User: The target's only cysteine sits on a strand within the site I'm looking at. The protein is ribosomal protein L7Ae from Eubacteriales, and the binder is a nanobody.

Target: MTSKDRVYGMLGLAMRAGKLVSGSDAVIGAIRSGGVELLIITKDISRNSLEKILKNTGDKEITCYSFGTSEELGYALGKPDRTVAAIMDKSFAEGVSAILENINEEEDT

Starting nanobody: EVQLVESGGGLVQPGGSLRLSCAASDYISRFAVMGWYRQAPGKGREFVAAIILGILTRYADSVKGRFTISRDNSKNTVYLQMNSLRAEDTAVYYCAAKYGLGGDFDYWGQGTQVTVSS

Computed backbone of the complex, before any changes:
């Protein structure tokens, strides 16, 4: 079981627990309300979509990882292609961050 | 602890070019934003350029069209290509990085001197 599979497993769990929103509009709404603990943004996000997210972050410091593709994220969440997801729960965010930090080490030779 | 190390500074004539490099002790793909700032003697630190998630670039008006920021994940390095250099570009150039969107940069390099002089 790869570290990538573990990240997507955790994202699926967060979604089923009601602790994750996905899609640009839902994520922007979550950013504005101040409840986002972690952003996952796919590597294939369009320039326009990323601009919209940046415009809505303002002075807020929101931890963000670039990870995977929109097809992979959508599949993990049981949704159509998704370019962005926001984790609203500190424990899920910490768990996903820990895996993501280790992925870079594990994938180097 | 994350370390950023700049290189490529030096003395150059007006109209010349330099390429600055910033090597990171962590994988640069993990940073949401990497950028360059500069500080001339007696002045505050000013924004020069940023690259966001490897997708978007931002430039200060004073350098737009002359400077190009780029990222090479395979070399774990961010570059600042500086063309058509002017005396006003003389400064210490700092690499900066952060994991988040918004907020202040978390990590700064020690800086590399760029001097544009005849």
């Amino acid at each position: 079981m790869t570290s990538k599979d573990r990240v997507y497993g955790m994202l699926g769990l967060a979604m089923r627990a009601g602790k994750l929103v996905s899609g640009s509009d839902a994520v922007i709404g979550a950013i504005r309300s101040g409840g986002v603990e972690l952003l996952i943004i796919t590597k294939d996000i369009s320039r326009n979509s990323l601009e919209k997210i940046l415009k809505n972050t303002g002075d807020k410091e929101i931890t963000c990882y670039s990870f995977g593709t929109s097809e992979e994220l959508g599949y993990a969440l049981g949704k159509p292609d998704r370019t962005v997801a926001a984790i609203m729960d500190k424990s899920f965010a910490e768990g996903v961050s820990a895996i993501l930090e280790n992925i870079n080490e594990e994938e180097d030779t | 602890e994350v370390q950023l190390v700049e290189s490529g500074g030096g003395l150059v004539q007006p109209g010349g070019s330099l390429r600055l490099s910033c090597a990171a002790s962590d994988y640069i793909s993990r940073f949401a934003v990497m950028g360059w700032y500069r500080q001339a003697p007696g002045k505050g630190r000013e924004f020069v350029a940023a690259i966001i998630l490897g997708i978007l670039t931002r430039y200060a008006d004073s350098v737009k069209g002359r400077f190009t920021i780029s990222r090479d994940n395979s070399k774990n390095t961010v570059y600042l290509q500086m063309n058509s250099l002017r005396a006003e570009d003389t400064a210490v150039y700092y690499c900066a990085a952060k994991y988040g969107l918004g907020g202040d940069f978390d990590y700064w390099g020690q800086g590399t001197q760029v001097t544009v002089s005849s």

Numbering each chain sequentially, how do they meet?

Advisor: That cysteine, target C64, touches binder L53 in CDR2 and Y99 and L101 in CDR3. CDR2 also covers the target helix bearing R47 and L50, while CDR1 meets the acidic C-terminal helix. Every structure and binding effect here comes from computation, with nothing measured.

User: Going by the predictions, would you keep the binder mutation L56F or drop it?

Advisor: Keep it; predicted binding improves. This CDR2 leucine lies against target R47, L50 and E51. Phenylalanine gives up E51 but reaches I45 and S46, so its broad ring probably covers the patch better. This mutant becomes the template for further mutations.

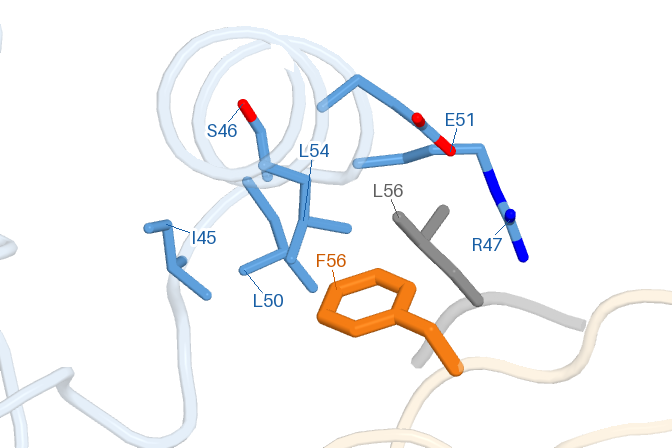
L56F near target I45, S46, R47 and L50, with the old side chain gray, the new one orange and target residues blue. These views use one predicted model apiece and draw its polar contacts as dashes; some don't hold up in repeat predictions, and the text doesn't count them.

User: Does I55L+T57S impair predicted binding?

Advisor: No, it improves it in the model. Leucine 55 rests on target K43 as isoleucine does, while S57 gains a backbone hydrogen bond with target R47, which threonine only grazes. That bond may help, though neither mutation is tested alone. Both join the template.

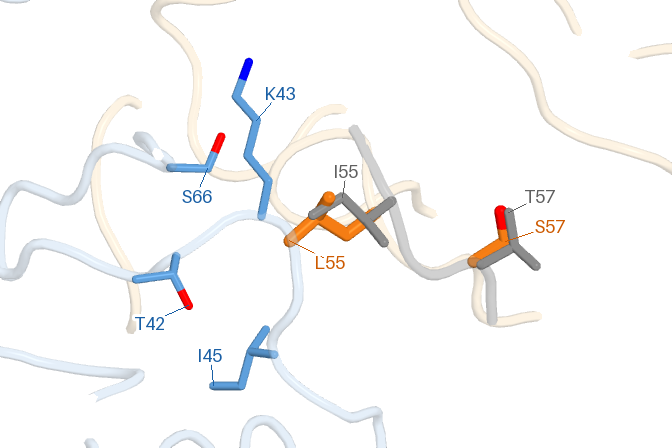
I55L+T57S near target K43, I45 and S66.

User: Up, down or flat: what does G100D do to predicted binding?

Advisor: Down, sharply. In CDR3, G100 makes a backbone hydrogen bond with target E61. Aspartate loses it, presses on E61 and I62, and brings like charges together. Binder Y99 loses its bond to E61 too.

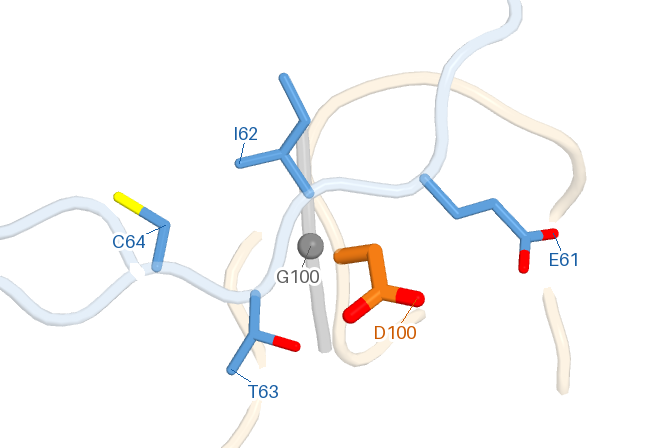
G100D beside target E61 and I62.

User: After G100I, is the nanobody expected to bind more or less avidly?

Advisor: Much less avidly, by prediction. Isoleucine also contacts target E61 and I62, and the same backbone bonds disappear. Since it is uncharged, the likelier problem is fitting a side chain here at all.

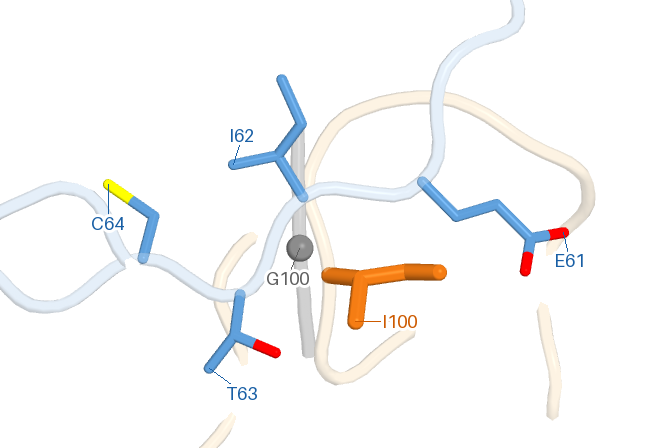
G100I beside target E61 and I62.

User: Does Y27E+G100D reduce the modelled affinity?

Advisor: Yes, modelled affinity falls steeply. In CDR1, Y27 leans on target E105, which glutamate hardly reaches. D100 bonds to target T63 but again sits near E61, and the nanobody shifts. G100D is damaging alone, so Y27E's share is unclear.

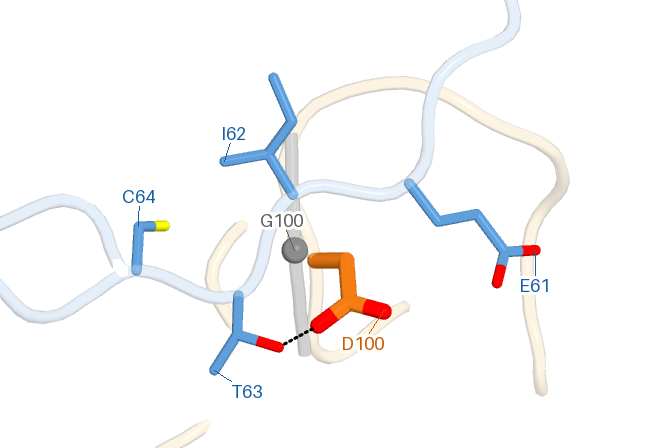
G100D in the double mutant, near target E61, I62 and T63.

User: Would you keep L53H+F56M or drop it?

Advisor: Drop it; predicted binding suffers. L53 nestles among target I41, L50, C64 and S66. Histidine bonds to the C64 backbone but leaves I41 and L50, while M56 lets go of I45 and S46. Either loss of packing could be responsible.

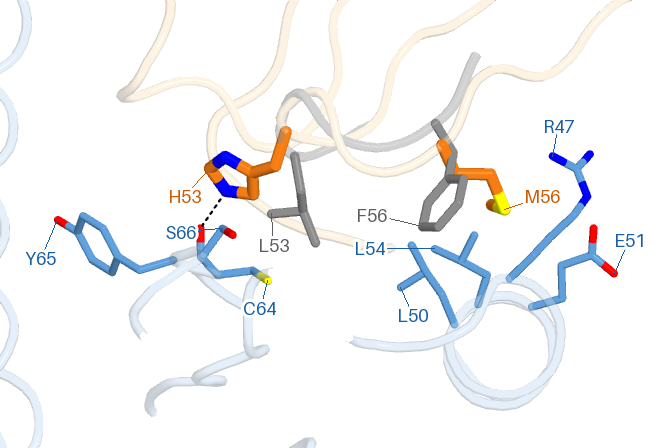
L53H+F56M among target R47, L50, C64 and S66.

User: Does L101H impair binding in the model?

Advisor: Yes, predicted binding is badly impaired. L101 packs against target L54 and C64 and pairs backbones with I62. The more polar histidine only brushes L54, T57 and G58, and the nanobody shifts, suggesting that leucine anchors CDR3.

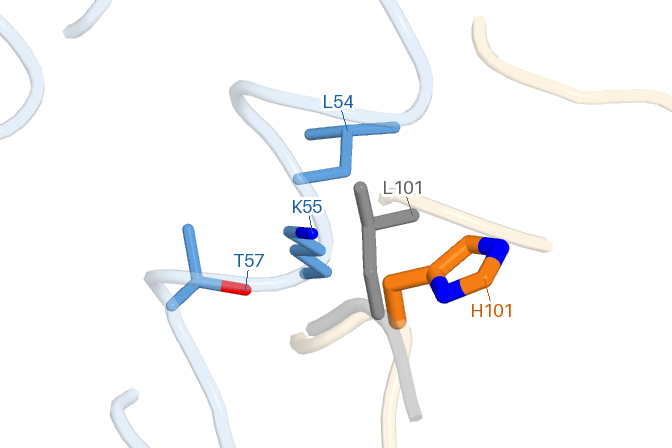
L101H near target L54 and T57, with the old binder laid onto the new pose.

User: Is predicted binding up, down or flat with F56I?

Advisor: Down. Isoleucine touches target R47, L50 and E51, like the original leucine, but misses I45 and S46. Binder S57 also loses its bond to R47. Hydrophobicity apparently cannot replace the ring's reach.

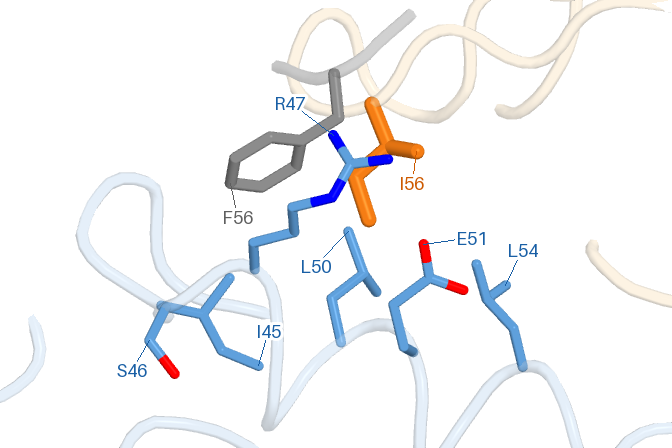
F56I near target I45, R47, L50 and E51.

User: With Y27R+A32M, is binding more or less avid in the model?

Advisor: Far less avid, the model suggests. R27 adds a salt bridge to target D108, and M32 presses on C64 and Y65, where alanine only skims C64. But binder L53 loses I41, C64 and S66. Methionine may crowd it out, though the pair leaves that unproven.

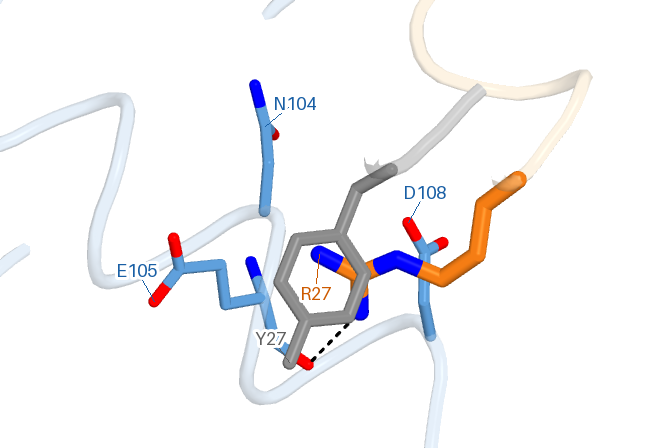
Y27R in the double mutant, near target E105 and D108.

User: Does F56D reduce the computed affinity?

Advisor: Yes, computed affinity drops. Aspartate forms a salt bridge with target R47 but abandons I45, S46 and L50. An exposed ion pair seems a poor exchange for that packing.

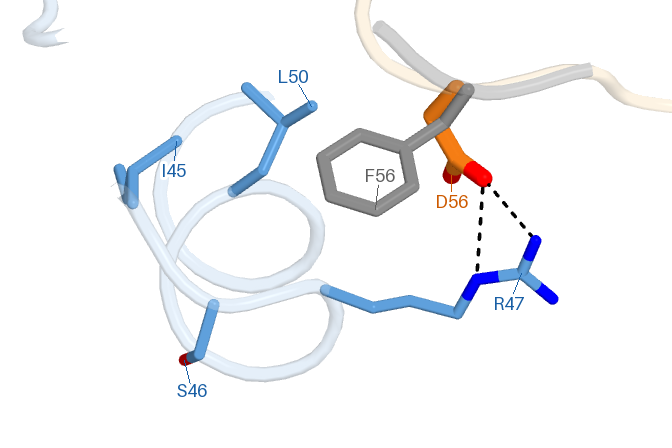
F56D near target I45, R47 and L50.

User: Is Y99I+G103Y one to keep or drop?

Advisor: Drop it; predicted binding suffers greatly. Isoleucine 99 loses the backbone bond to target E61 and scarcely meets T63 and C64. Y103 lies on G58 and D59 in place of glycine's backbone bond to G58. CDR3 gains bonds elsewhere, apparently without compensating.

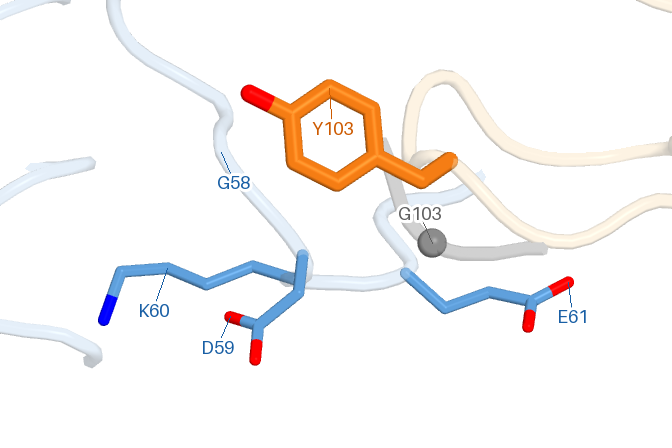
G103Y in the double mutant, beside target G58 and D59.

User: Does G100H+G103H impair modelled binding?

Advisor: Yes, modelled binding weakens. H100 bonds to target T63, while H103 makes only glancing contact with D59 through E61. The glycines' backbone bonds to E61 and G58 both vanish, which may outweigh the new bond.

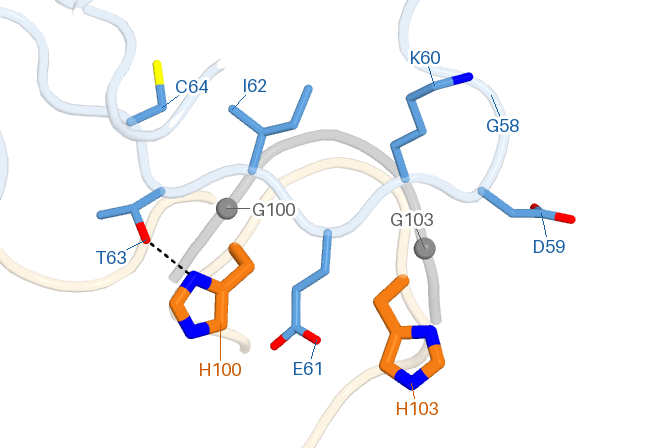
G100H+G103H along target G58 through C64.

User: Up, down or flat for predicted binding with L53W?

Advisor: Far down. Tryptophan retains target I41, C64 and S66, trading L50 for Y65. So small a change in contacts doesn't explain the drop, though the ring may fit poorly.

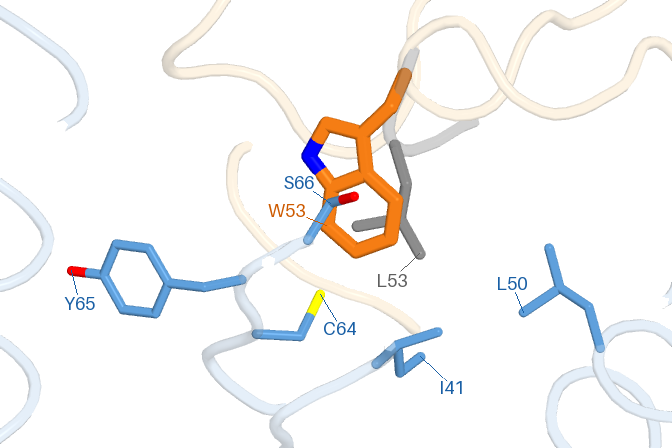
L53W among target I41, L50, C64, Y65 and S66.

User: After K98H, is the nanobody predicted to bind more or less avidly?

Advisor: Less avidly, the model says. Lysine hardly touches target E61, whereas histidine packs against it, and binder Y99 and G100 lose their bonds to it. Histidine may disturb how CDR3 holds that glutamate.

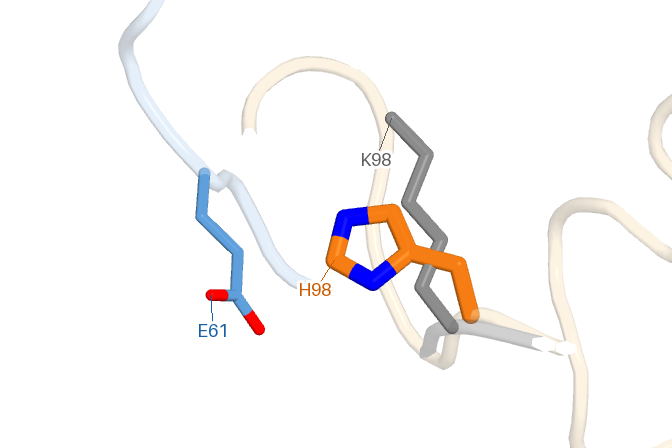
K98H beside target E61.

User: Does Y27R+M34L reduce the predicted affinity?

Advisor: No, it raises the predicted affinity. R27 keeps tyrosine's contact with target E105 and adds salt bridges to E101 and D108. Neither residue at 34 makes lasting target contact, so any effect there is presumably indirect. The template takes both mutations.

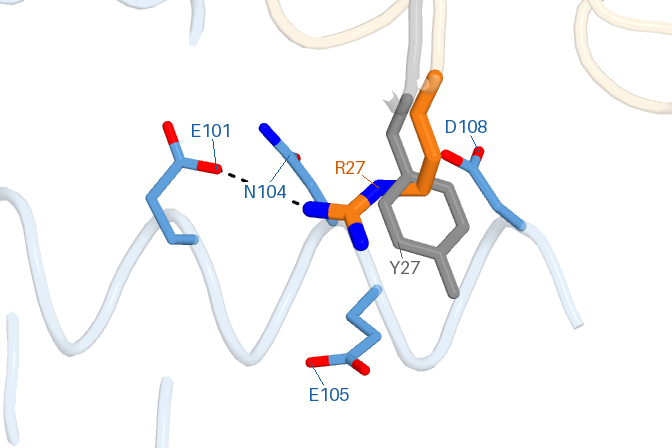
Y27R in the double mutant, near target E101, E105 and D108.

User: Would you keep G100E+G103I or drop it?

Advisor: Drop it; predicted binding falls sharply. E100 bonds to target T63 but puts negative charge beside E61, and I103 rests on G58 and D59. Both glycines' backbone bonds go, and a new salt bridge from binder K98 to E61 doesn't rescue the mutant.

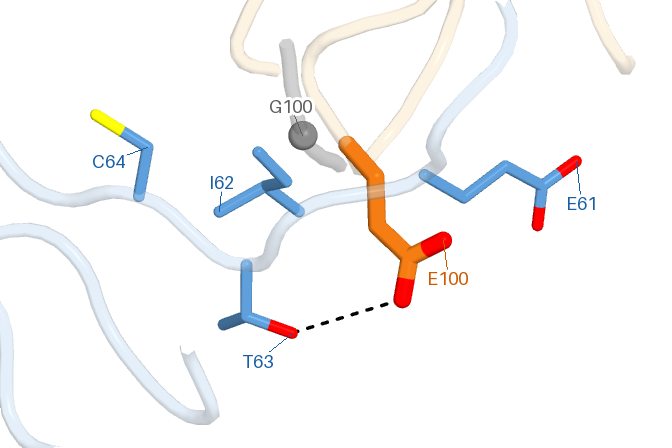
G100E in the double mutant, near target E61, I62 and T63.

User: Does L53F+G103S impair computed binding?

Advisor: Yes, computed binding is severely impaired. F53 adds target L50 and Y65 to leucine's contacts in this template. S103 bonds to E61 instead of G58, while binder Y99 and G100 lose E61. Ring bulk, a rearranged CDR3 or both could be the cause.

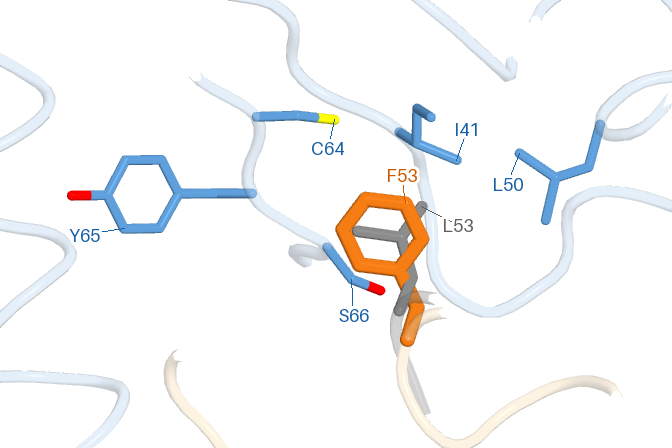
L53F in the double mutant, among target I41, L50, C64 and Y65.

User: Does L53Y+L101Y send predicted binding up, down or flat?

Advisor: Steeply down, and the model cannot place the nanobody reliably, so the new contacts are unknown. Both leucines pack around target C64, where tyrosines may be too bulky.

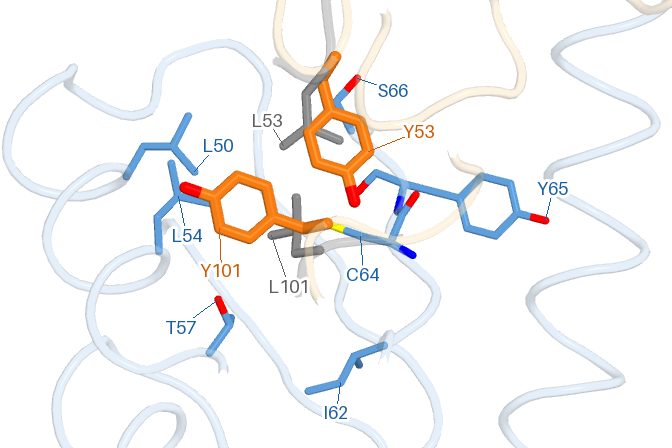
L53Y+L101Y near target L50, L54 and C64, with the mutant laid onto the earlier design's pose.

User: After R27Y, is modelled binding more or less avid?

Advisor: Apparently neither; modelled binding looks about the same. Tyrosine loses the salt bridges but still packs on target E105 and D108. This suggests that M34L supplies much of the earlier pair's gain, though its contacts don't show how. The template keeps R27.

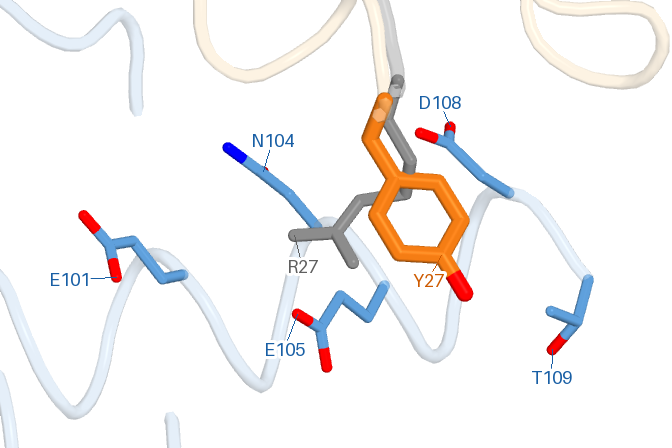
R27Y near target E101, E105 and D108.

User: Which design comes out best?

Advisor: The one carrying Y27R+M34L+I55L+L56F+T57S. It has a confidently modelled interface and is predicted to bind far better than the starting nanobody.

Final nanobody: EVQLVESGGGLVQPGGSLRLSCAASDRISRFAVLGWYRQAPGKGREFVAAIILGLFSRYADSVKGRFTISRDNSKNTVYLQMNSLRAEDTAVYYCAAKYGLGGDFDYWGQGTQVTVSS

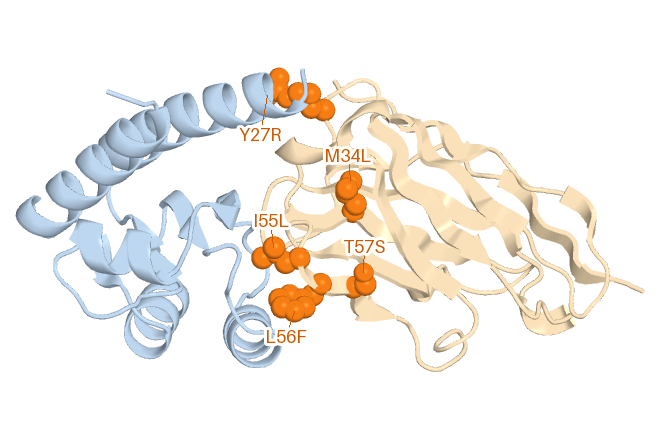
The final complex, with the target pale blue, the binder pale orange and side chains that differ from the start as orange spheres.

User: What does this target want from a binder?

Advisor: The predictions favor leucines at binder positions 53 and 101, flanking target C64, and phenylalanine at 56, spanning target I45, S46, R47 and L50. In CDR3 they favor K98, Y99 and glycines at 100 and 103, preserving backbone bonds to target E61 and G58, though 99 and 103 change only in pairs. L55 and S57 are favored together, as is L34 away from the interface. Either arginine or tyrosine at 27 suits the acidic helix.

They argue against rings at 53 or 101, smaller or acidic residues at 56, any side chain tried at 100, and probably methionine at 32. An added salt bridge or hydrogen bond seldom seems to repay lost hydrophobic packing or a disturbed CDR3 backbone.